Interface edits in a nanobody against a DUF503 domain-containing protein

The target is a DUF503 domain-containing protein from Bacteria division WOR-3.

Target sequence: MSVGLLLLDCFVNQSRSLKDKRRIIKSMTERLRRNFNIAICEVEYQNQWQRARLAIVLVNTRWSMAQRTISRILGFFERDRRIELLNAETQKLY

Starting nanobody, numbered sequentially along the chain: EVQLVESGGGVVQPGGSLRLSCAASGFTIRYFALYWYRQAAGIERELIASILRRGAKLYVDSVKGRFTISRDNSENTMYLQMNSLRAEDTGLYYCTAIQYSPDGEDEEGDIKYWGQGTLVTVSS

In silico complex, binder last:
Amino acid sequence: MSVGLLLLDCFVNQSRSLKDKRRIIKSMTERLRRNFNIAICEVEYQNQWQRARLAIVLVNTRWSMAQRTISRILGFFERDRRIELLNAETQKLY
Amino acid sequence: EVQLVESGGGVVQPGGSLRLSCAASGFTIRYFALYWYRQAAGIERELIASILRRGAKLYVDSVKGRFTISRDNSENTMYLQMNSLRAEDTGLYYCTAIQYSPDGEDEEGDIKYWGQGTLVTVSS
Repeated sequence: MSVGLLLLDCFVNQSRSLKDKRRIIKSMTERLRRNFNIAICEVEYQNQWQRARLAIVLVNTRWSMAQRTISRILGFFERDRRIELLNAETQKLY
Repeated sequence: EVQLVESGGGVVQPGGSLRLSCAASGFTIRYFALYWYRQAAGIERELIASILRRGAKLYVDSVKGRFTISRDNSENTMYLQMNSLRAEDTGLYYCTAIQYSPDGEDEEGDIKYWGQGTLVTVSS
């Protein structure tokens, strides 16, 4: 059993206000929850209208399977035009 | 013929540096997300770094601050600069390229290529 942490630094290029950013981030986090077995929340830049740092925790039977999920999450962001990833970090927690 | 060819592996002492290359032929890397994996003896293959189509980088915690991934679309090549090497970095290093399908969240339309690997040995 493995537990992973994925930290994503995001730029929200279509945001014109804090309300817009929060709406776009909520939309993305809800889509991620629907498609992946994860827990997710915004952990930094909550008061900036074009930045968000998202923390994702995932569990799988093995670390290799958790890393496949991480790759699929990255692909999910690569397809989304509203959000650009600036950076990502991953850590094996267990 | 589509190929990814890794090079730059070798034997180094702890604290040393190596630069790995992953050269693509038969396709352009411009439209692909690129990944480095490594496989140590007795361990499953693990992701260590990625660079996405638009340049965003991911590192696993064990290599962050020591390894730098980069891409050169004009040379059709990805690189991994490995500094401050440790014995636990020993393994077979593979590159992969993935073009994610525009059809949403389904992997079935994705195009994925693998390299053969280059060996990195860190020993005193």

All structures and effects described here are computed predictions, assessed at the binding interface, rather than measurements.

1. Tyr100Trp, in CDR3 of the starting nanobody, is predicted to weaken binding. Tyrosine hydrogen-bonds to both the side chain and backbone of target Ser71. Tryptophan lies against the same helix but makes neither bond, which suggests that the hydroxyl matters more than a larger ring. The starting design remains the parent.

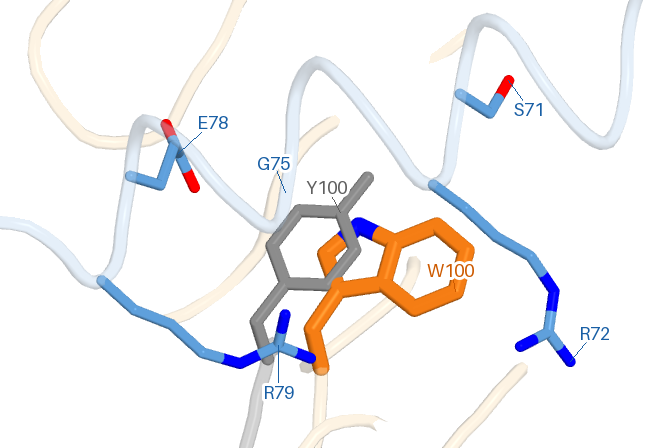
Tyr100Trp, with the old side chain in gray, the new in orange, and target Ser71, Arg72, Gly75, Glu78 and Arg79 in blue. Only one of the repeated predictions is pictured each time, with dashes for its possible hydrogen bonds; the text follows the consensus of the predictions, so the two can differ.

2. Arg53Val, in CDR2, is predicted to boost binding. Valine keeps the backbone hydrogen bond to target Glu78 and gives up the one made by the arginine side chain. Binder Arg54 now bonds to the backbone of target Glu78 and Asp80, so a compact residue at 53 may let its neighbor settle. This mutant becomes the parent.

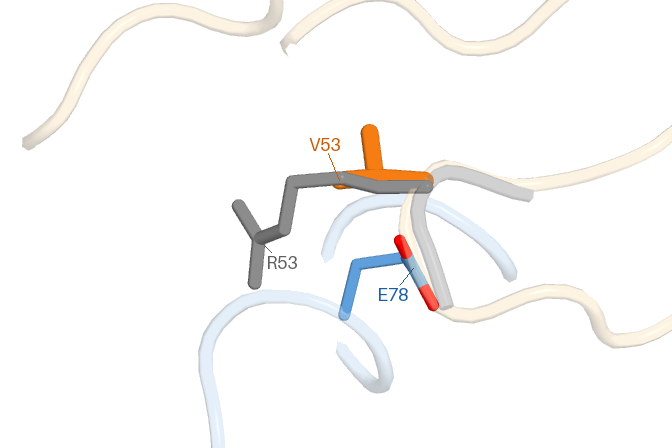
Arg53Val beside target Glu78.

3. Ile98Asn and Gly104Glu, both in CDR3, are together predicted to be very harmful. Asn98 loses isoleucine's light contact with target Ser71. Where glycine only grazes the surface, Glu104 forms a salt bridge with target Arg31, hydrogen-bonds to target Asn35 and Arg72, and rests on target Phe76. The added contacts do not explain the decline, and this mutant alone cannot separate the edits. Neither is kept.

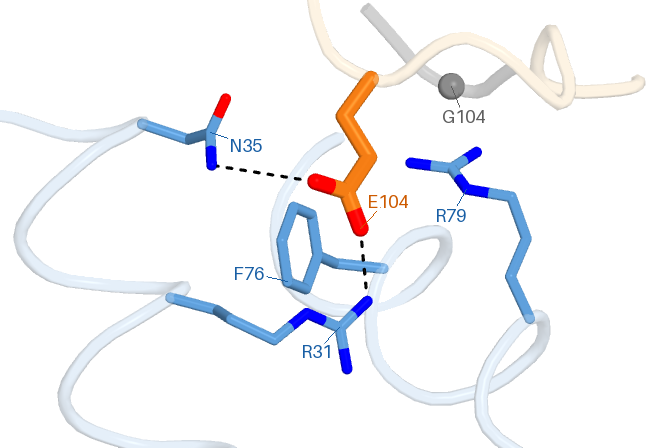
Gly104Glu with target Arg31, Asn35, Phe76 and Arg79.

4. Gly104Pro, in CDR3, is predicted to strengthen binding. Glycine's glancing contacts give way to packing against target Phe76 and a backbone hydrogen bond to target Arg72, which also gains a salt bridge with binder Asp110. The proline ring probably offers the aromatic side chain a surface that glycine lacks. The edit is carried forward.

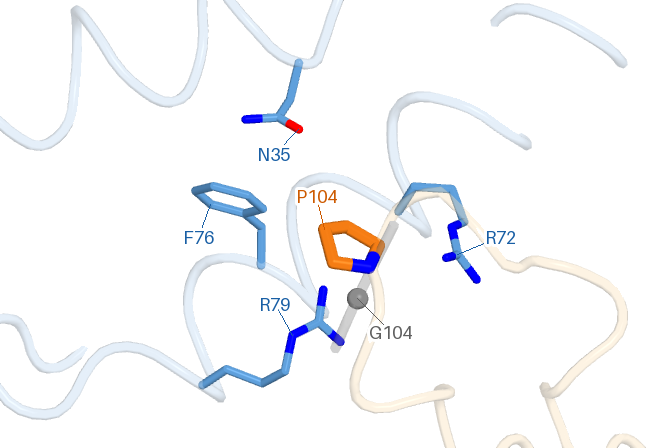
Gly104Pro with target Asn35, Arg72, Phe76 and Arg79.

5. Leu58Ile, in CDR2, is predicted to diminish binding sharply. Both isomers touch target Leu74 and Ala88, but the flanking binder residues Lys57 and Tyr59 lose their backbone hydrogen bonds with that alanine. Branching close to the main chain may disturb pairing with the target strand. The parent keeps Leu58.

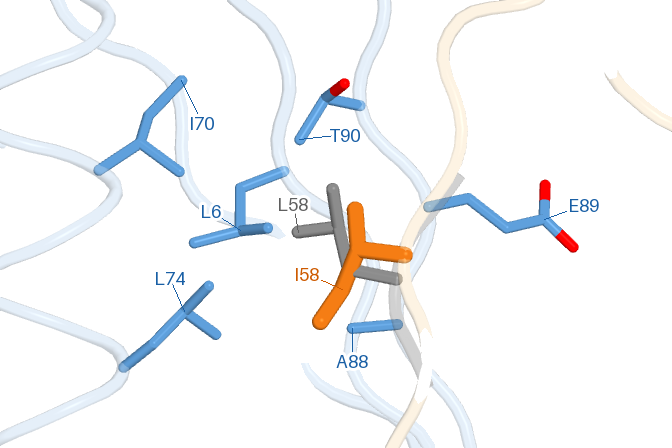
Leu58Ile among target Leu6, Ile70, Leu74, Ala88, Glu89 and Thr90.

6. Arg54Lys, in CDR2, is predicted to be harmless, with no clear gain. Arginine hydrogen-bonds to the backbone of target Phe77, Glu78 and Asp80 at the end of a helix, whereas lysine only brushes this region. The contacts do not explain why the loss costs so little. The parent is unchanged.

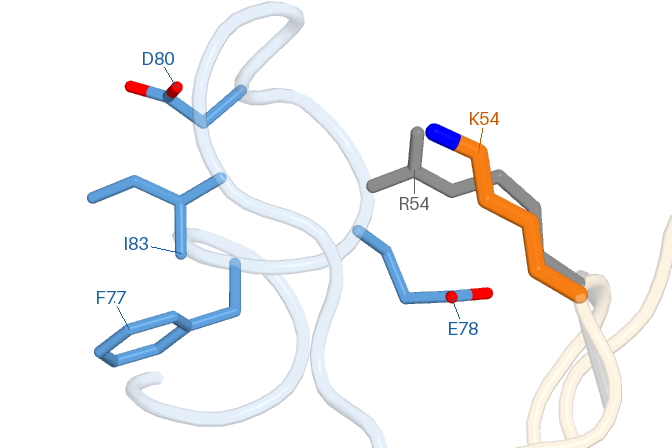
Arg54Lys near target Phe77, Glu78, Asp80 and Ile83.

7. Tyr59His, in CDR2, is predicted to weaken binding greatly. Histidine preserves the backbone pairing with target Ala88 and Thr90, but binder Tyr35 and Tyr100 each lose a hydrogen bond to target Ser71. The effect seems indirect, perhaps arising from how this side chain supports the nanobody's own structure. Tyr59 stays.

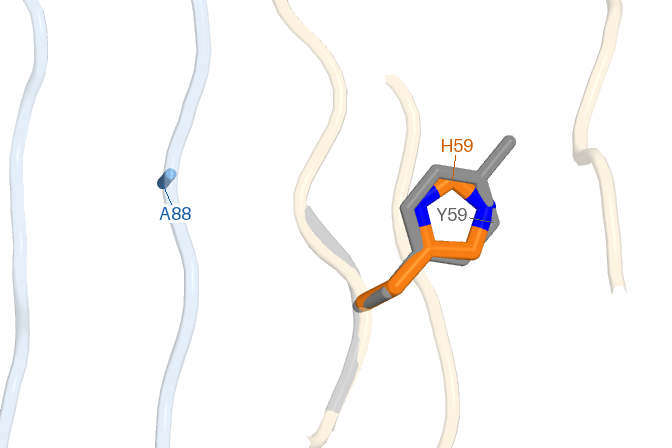
Tyr59His beside target Ala88.

8. Ile98Asn, now alone in CDR3, is predicted to be very harmful. The slight contact with target Ser71 disappears, as do hydrogen bonds to that serine from binder Tyr35 and Tyr100. A hydrophobic residue here may help position those rings, and this edit could account for the decline in mutant 3. It is discarded.

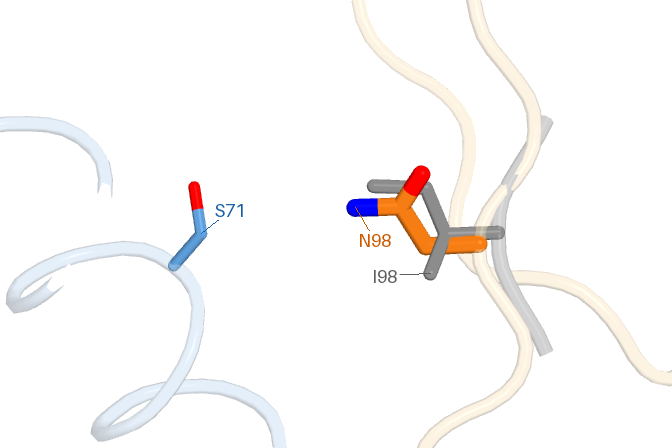
Ile98Asn beside target Ser71.

9. Ser101Trp, in CDR3, is predicted to diminish binding severely. Tryptophan keeps serine's backbone hydrogen bond to target Arg79 and adds no contact of its own, while binder Tyr35 and Tyr100 each lose a bond to target Ser71. Its bulk may displace the loop. The parent retains Ser101.

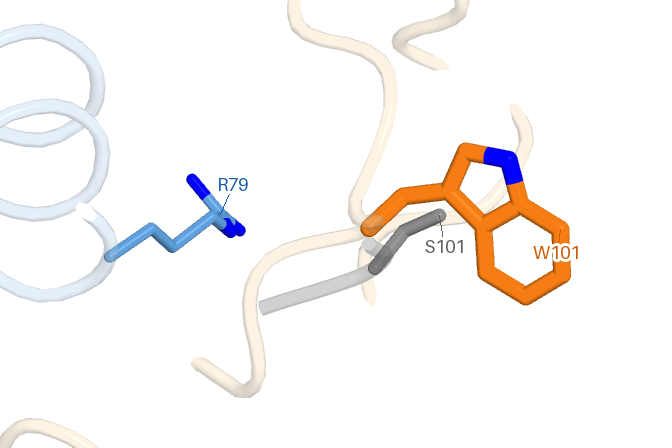
Ser101Trp beside target Arg79.

10. Ala56Val and Leu58Tyr, both in CDR2, are together predicted to weaken binding greatly. Val56 extends alanine's contact with target Leu85 to Leu86 and Asn87, and Tyr58 adds target Ile70 and Thr90 to leucine's partners. However, binder Lys57 and Tyr59 lose their backbone bonds with target Ala88. The added bulk may pry the strands apart, though neither edit can be singled out. Both are dropped.

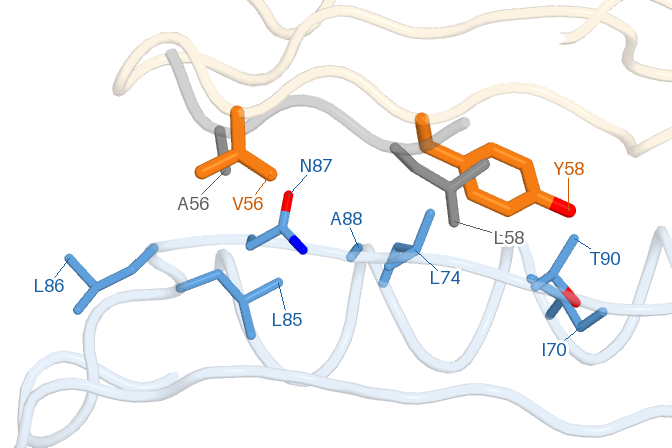
Leu58Tyr and Ala56Val with target Ile70, Leu74, Leu85 to Ala88, and Thr90.

11. Leu52Phe, in CDR2, is predicted to be harmful. Phenylalanine meets target Leu74 and Glu78 as leucine does, but the nanobody shifts its position. Despite some new contacts, binder Tyr35 parts from target Ser71 and binder Leu47 no longer packs against target Gln67, suggesting that the ring is too large for the original fit. Leu52 stays.

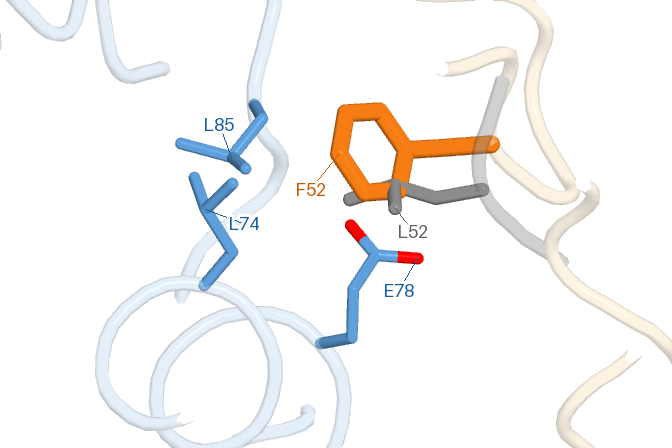
Leu52Phe with target Leu74, Glu78 and Leu85.

12. Pro104Asp, in CDR3, is predicted to leave binding essentially unchanged. Aspartate trades proline's backbone bond to target Arg72 for a salt bridge with target Arg31 and contact with target Arg79. Both residues rest on target Phe76, so covering that ring may matter more than proline's rigidity. The parent keeps Pro104.

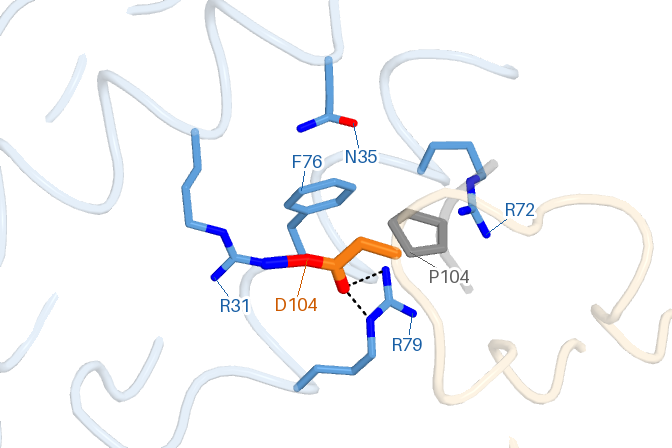
Pro104Asp with target Arg31, Asn35, Arg72, Phe76 and Arg79.

13. Tyr59Met, in CDR2, is predicted to diminish binding. The backbone bonds with target Ala88 and Thr90 persist, and binder Leu58 gains contact with the latter, so the contacts leave the decline unexplained. As with histidine, the result suggests a supporting role for the tyrosine side chain. The edit is not kept.

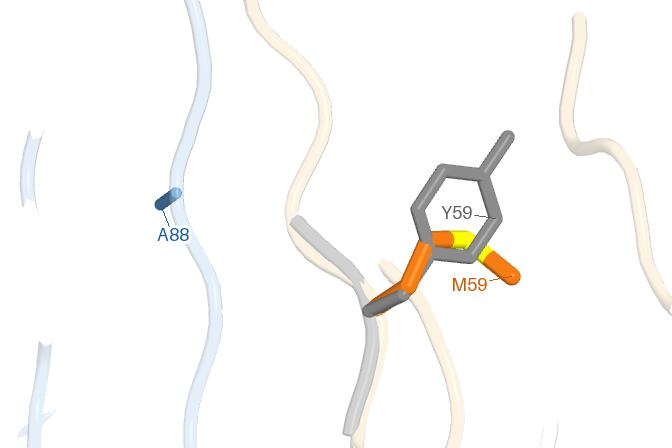
Tyr59Met beside target Ala88.

14. Ala56Gly, in CDR2, is predicted to be helpful. Alanine sits against target Leu85, which glycine hardly reaches, but binder Leu52 takes up that contact. Binder Arg54 also exchanges a bond to the backbone of target Glu78 for a salt bridge with its side chain. Removing the methyl group may let the loop seat more comfortably. This mutant becomes the parent.

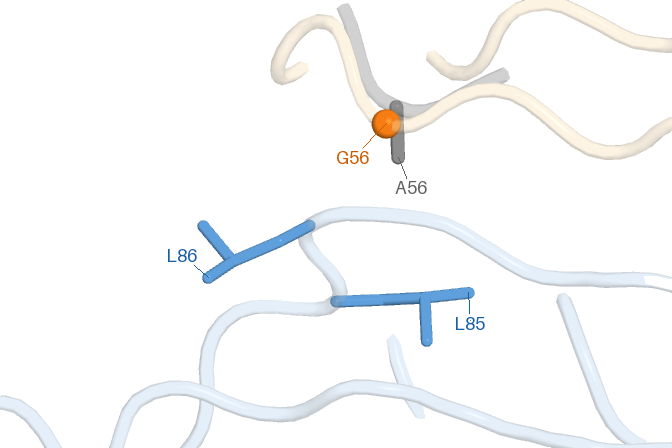
Ala56Gly beside target Leu85 and Leu86.

15. Gly56Arg, in CDR2, is predicted to be very harmful. Glycine lies lightly against target Leu85 and Leu86, whereas the arginine mutant gives no reliable model of the complex from which to read contacts. A lack of room is plausible and agrees with the other variants at this position. Gly56 stays.

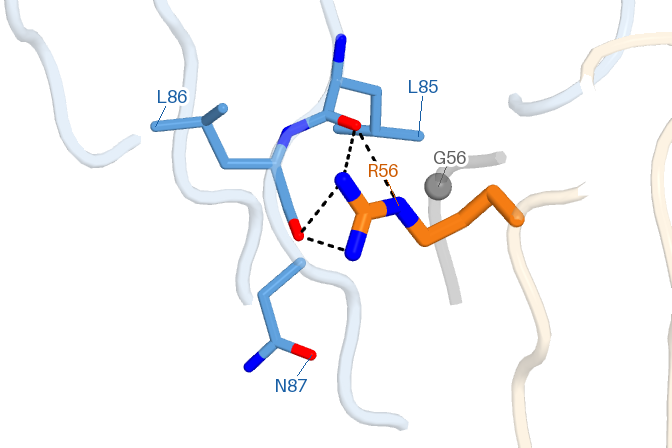
Gly56Arg near target Leu85, Leu86 and Asn87.

16. Tyr35Phe in CDR1 and Val53Ser in CDR2 are together predicted to strengthen binding. Phe35 still packs against target Ser71 and Leu74 without tyrosine's hydrogen bond, so that bond, lost in several earlier mutants, appears dispensable here. Ser53 keeps the backbone bond to target Glu78 and replaces valine's packing with a side-chain hydrogen bond, plausibly a better match for a carboxylate. Binder Ala33 and Tyr100 also gain contact with that glutamate. Neither edit can be credited alone, and both are kept.

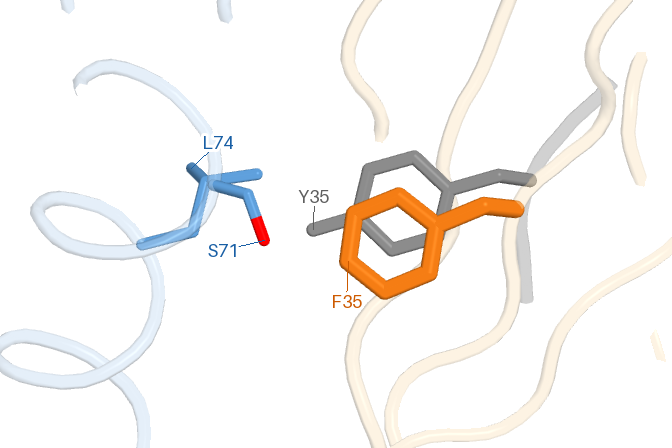
Tyr35Phe with target Ser71 and Leu74.

Mutant 16 is the best design of the series and is predicted to bind far more strongly than the start, with a confidently modelled interface. It carries Tyr35Phe, Arg53Ser (by way of valine), Ala56Gly and Gly104Pro.

Final nanobody: EVQLVESGGGVVQPGGSLRLSCAASGFTIRYFALFWYRQAAGIERELIASILSRGGKLYVDSVKGRFTISRDNSENTMYLQMNSLRAEDTGLYYCTAIQYSPDPEDEEGDIKYWGQGTLVTVSS

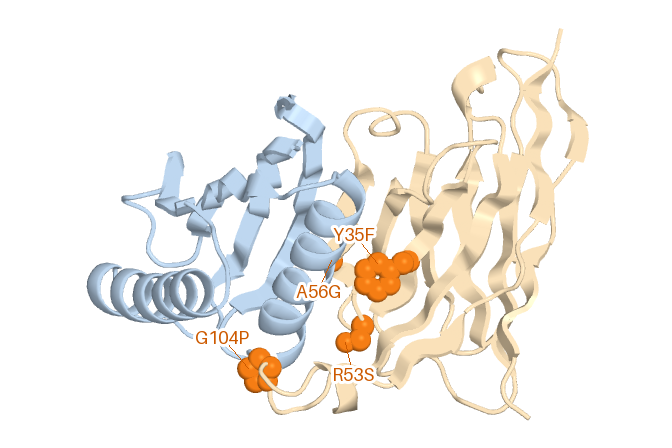
The final complex, with the target in pale blue, the binder in pale orange, and side chains that differ from the start as orange spheres.

The predictions favor a binder that pairs with the target strand at Ala88 and Thr90 while covering the target helix from Gln67 to Arg79. The backbone of binder Lys57, Tyr59 and Asp61 makes the pairing, and this region fares best with glycine at 56, leucine at 58 and tyrosine at 59. Over the helix, binder Phe35, Leu52, Leu58 and Tyr100 form a hydrophobic patch around target Leu74. Binder Tyr100 also hydrogen-bonds to target Ser71, possibly steadied by binder Ile98.

Elsewhere the models prefer a compact residue at binder position 53, facing target Glu78, and proline or aspartate at 104, covering target Phe76. Binder position 54 accepts arginine or lysine. Complementary charges, not varied here, complete the interface: binder Glu44 meets target Arg62, binder Lys64 meets target Glu89, and binder Glu107 meets target Arg68 and Arg72.

The predictions disfavor added bulk at binder positions 52, 56, 100 and 101, isoleucine at 58, histidine or methionine at 59, and asparagine at 98. Extra side-chain contacts do not appear to make up for broken backbone pairing with the target strand.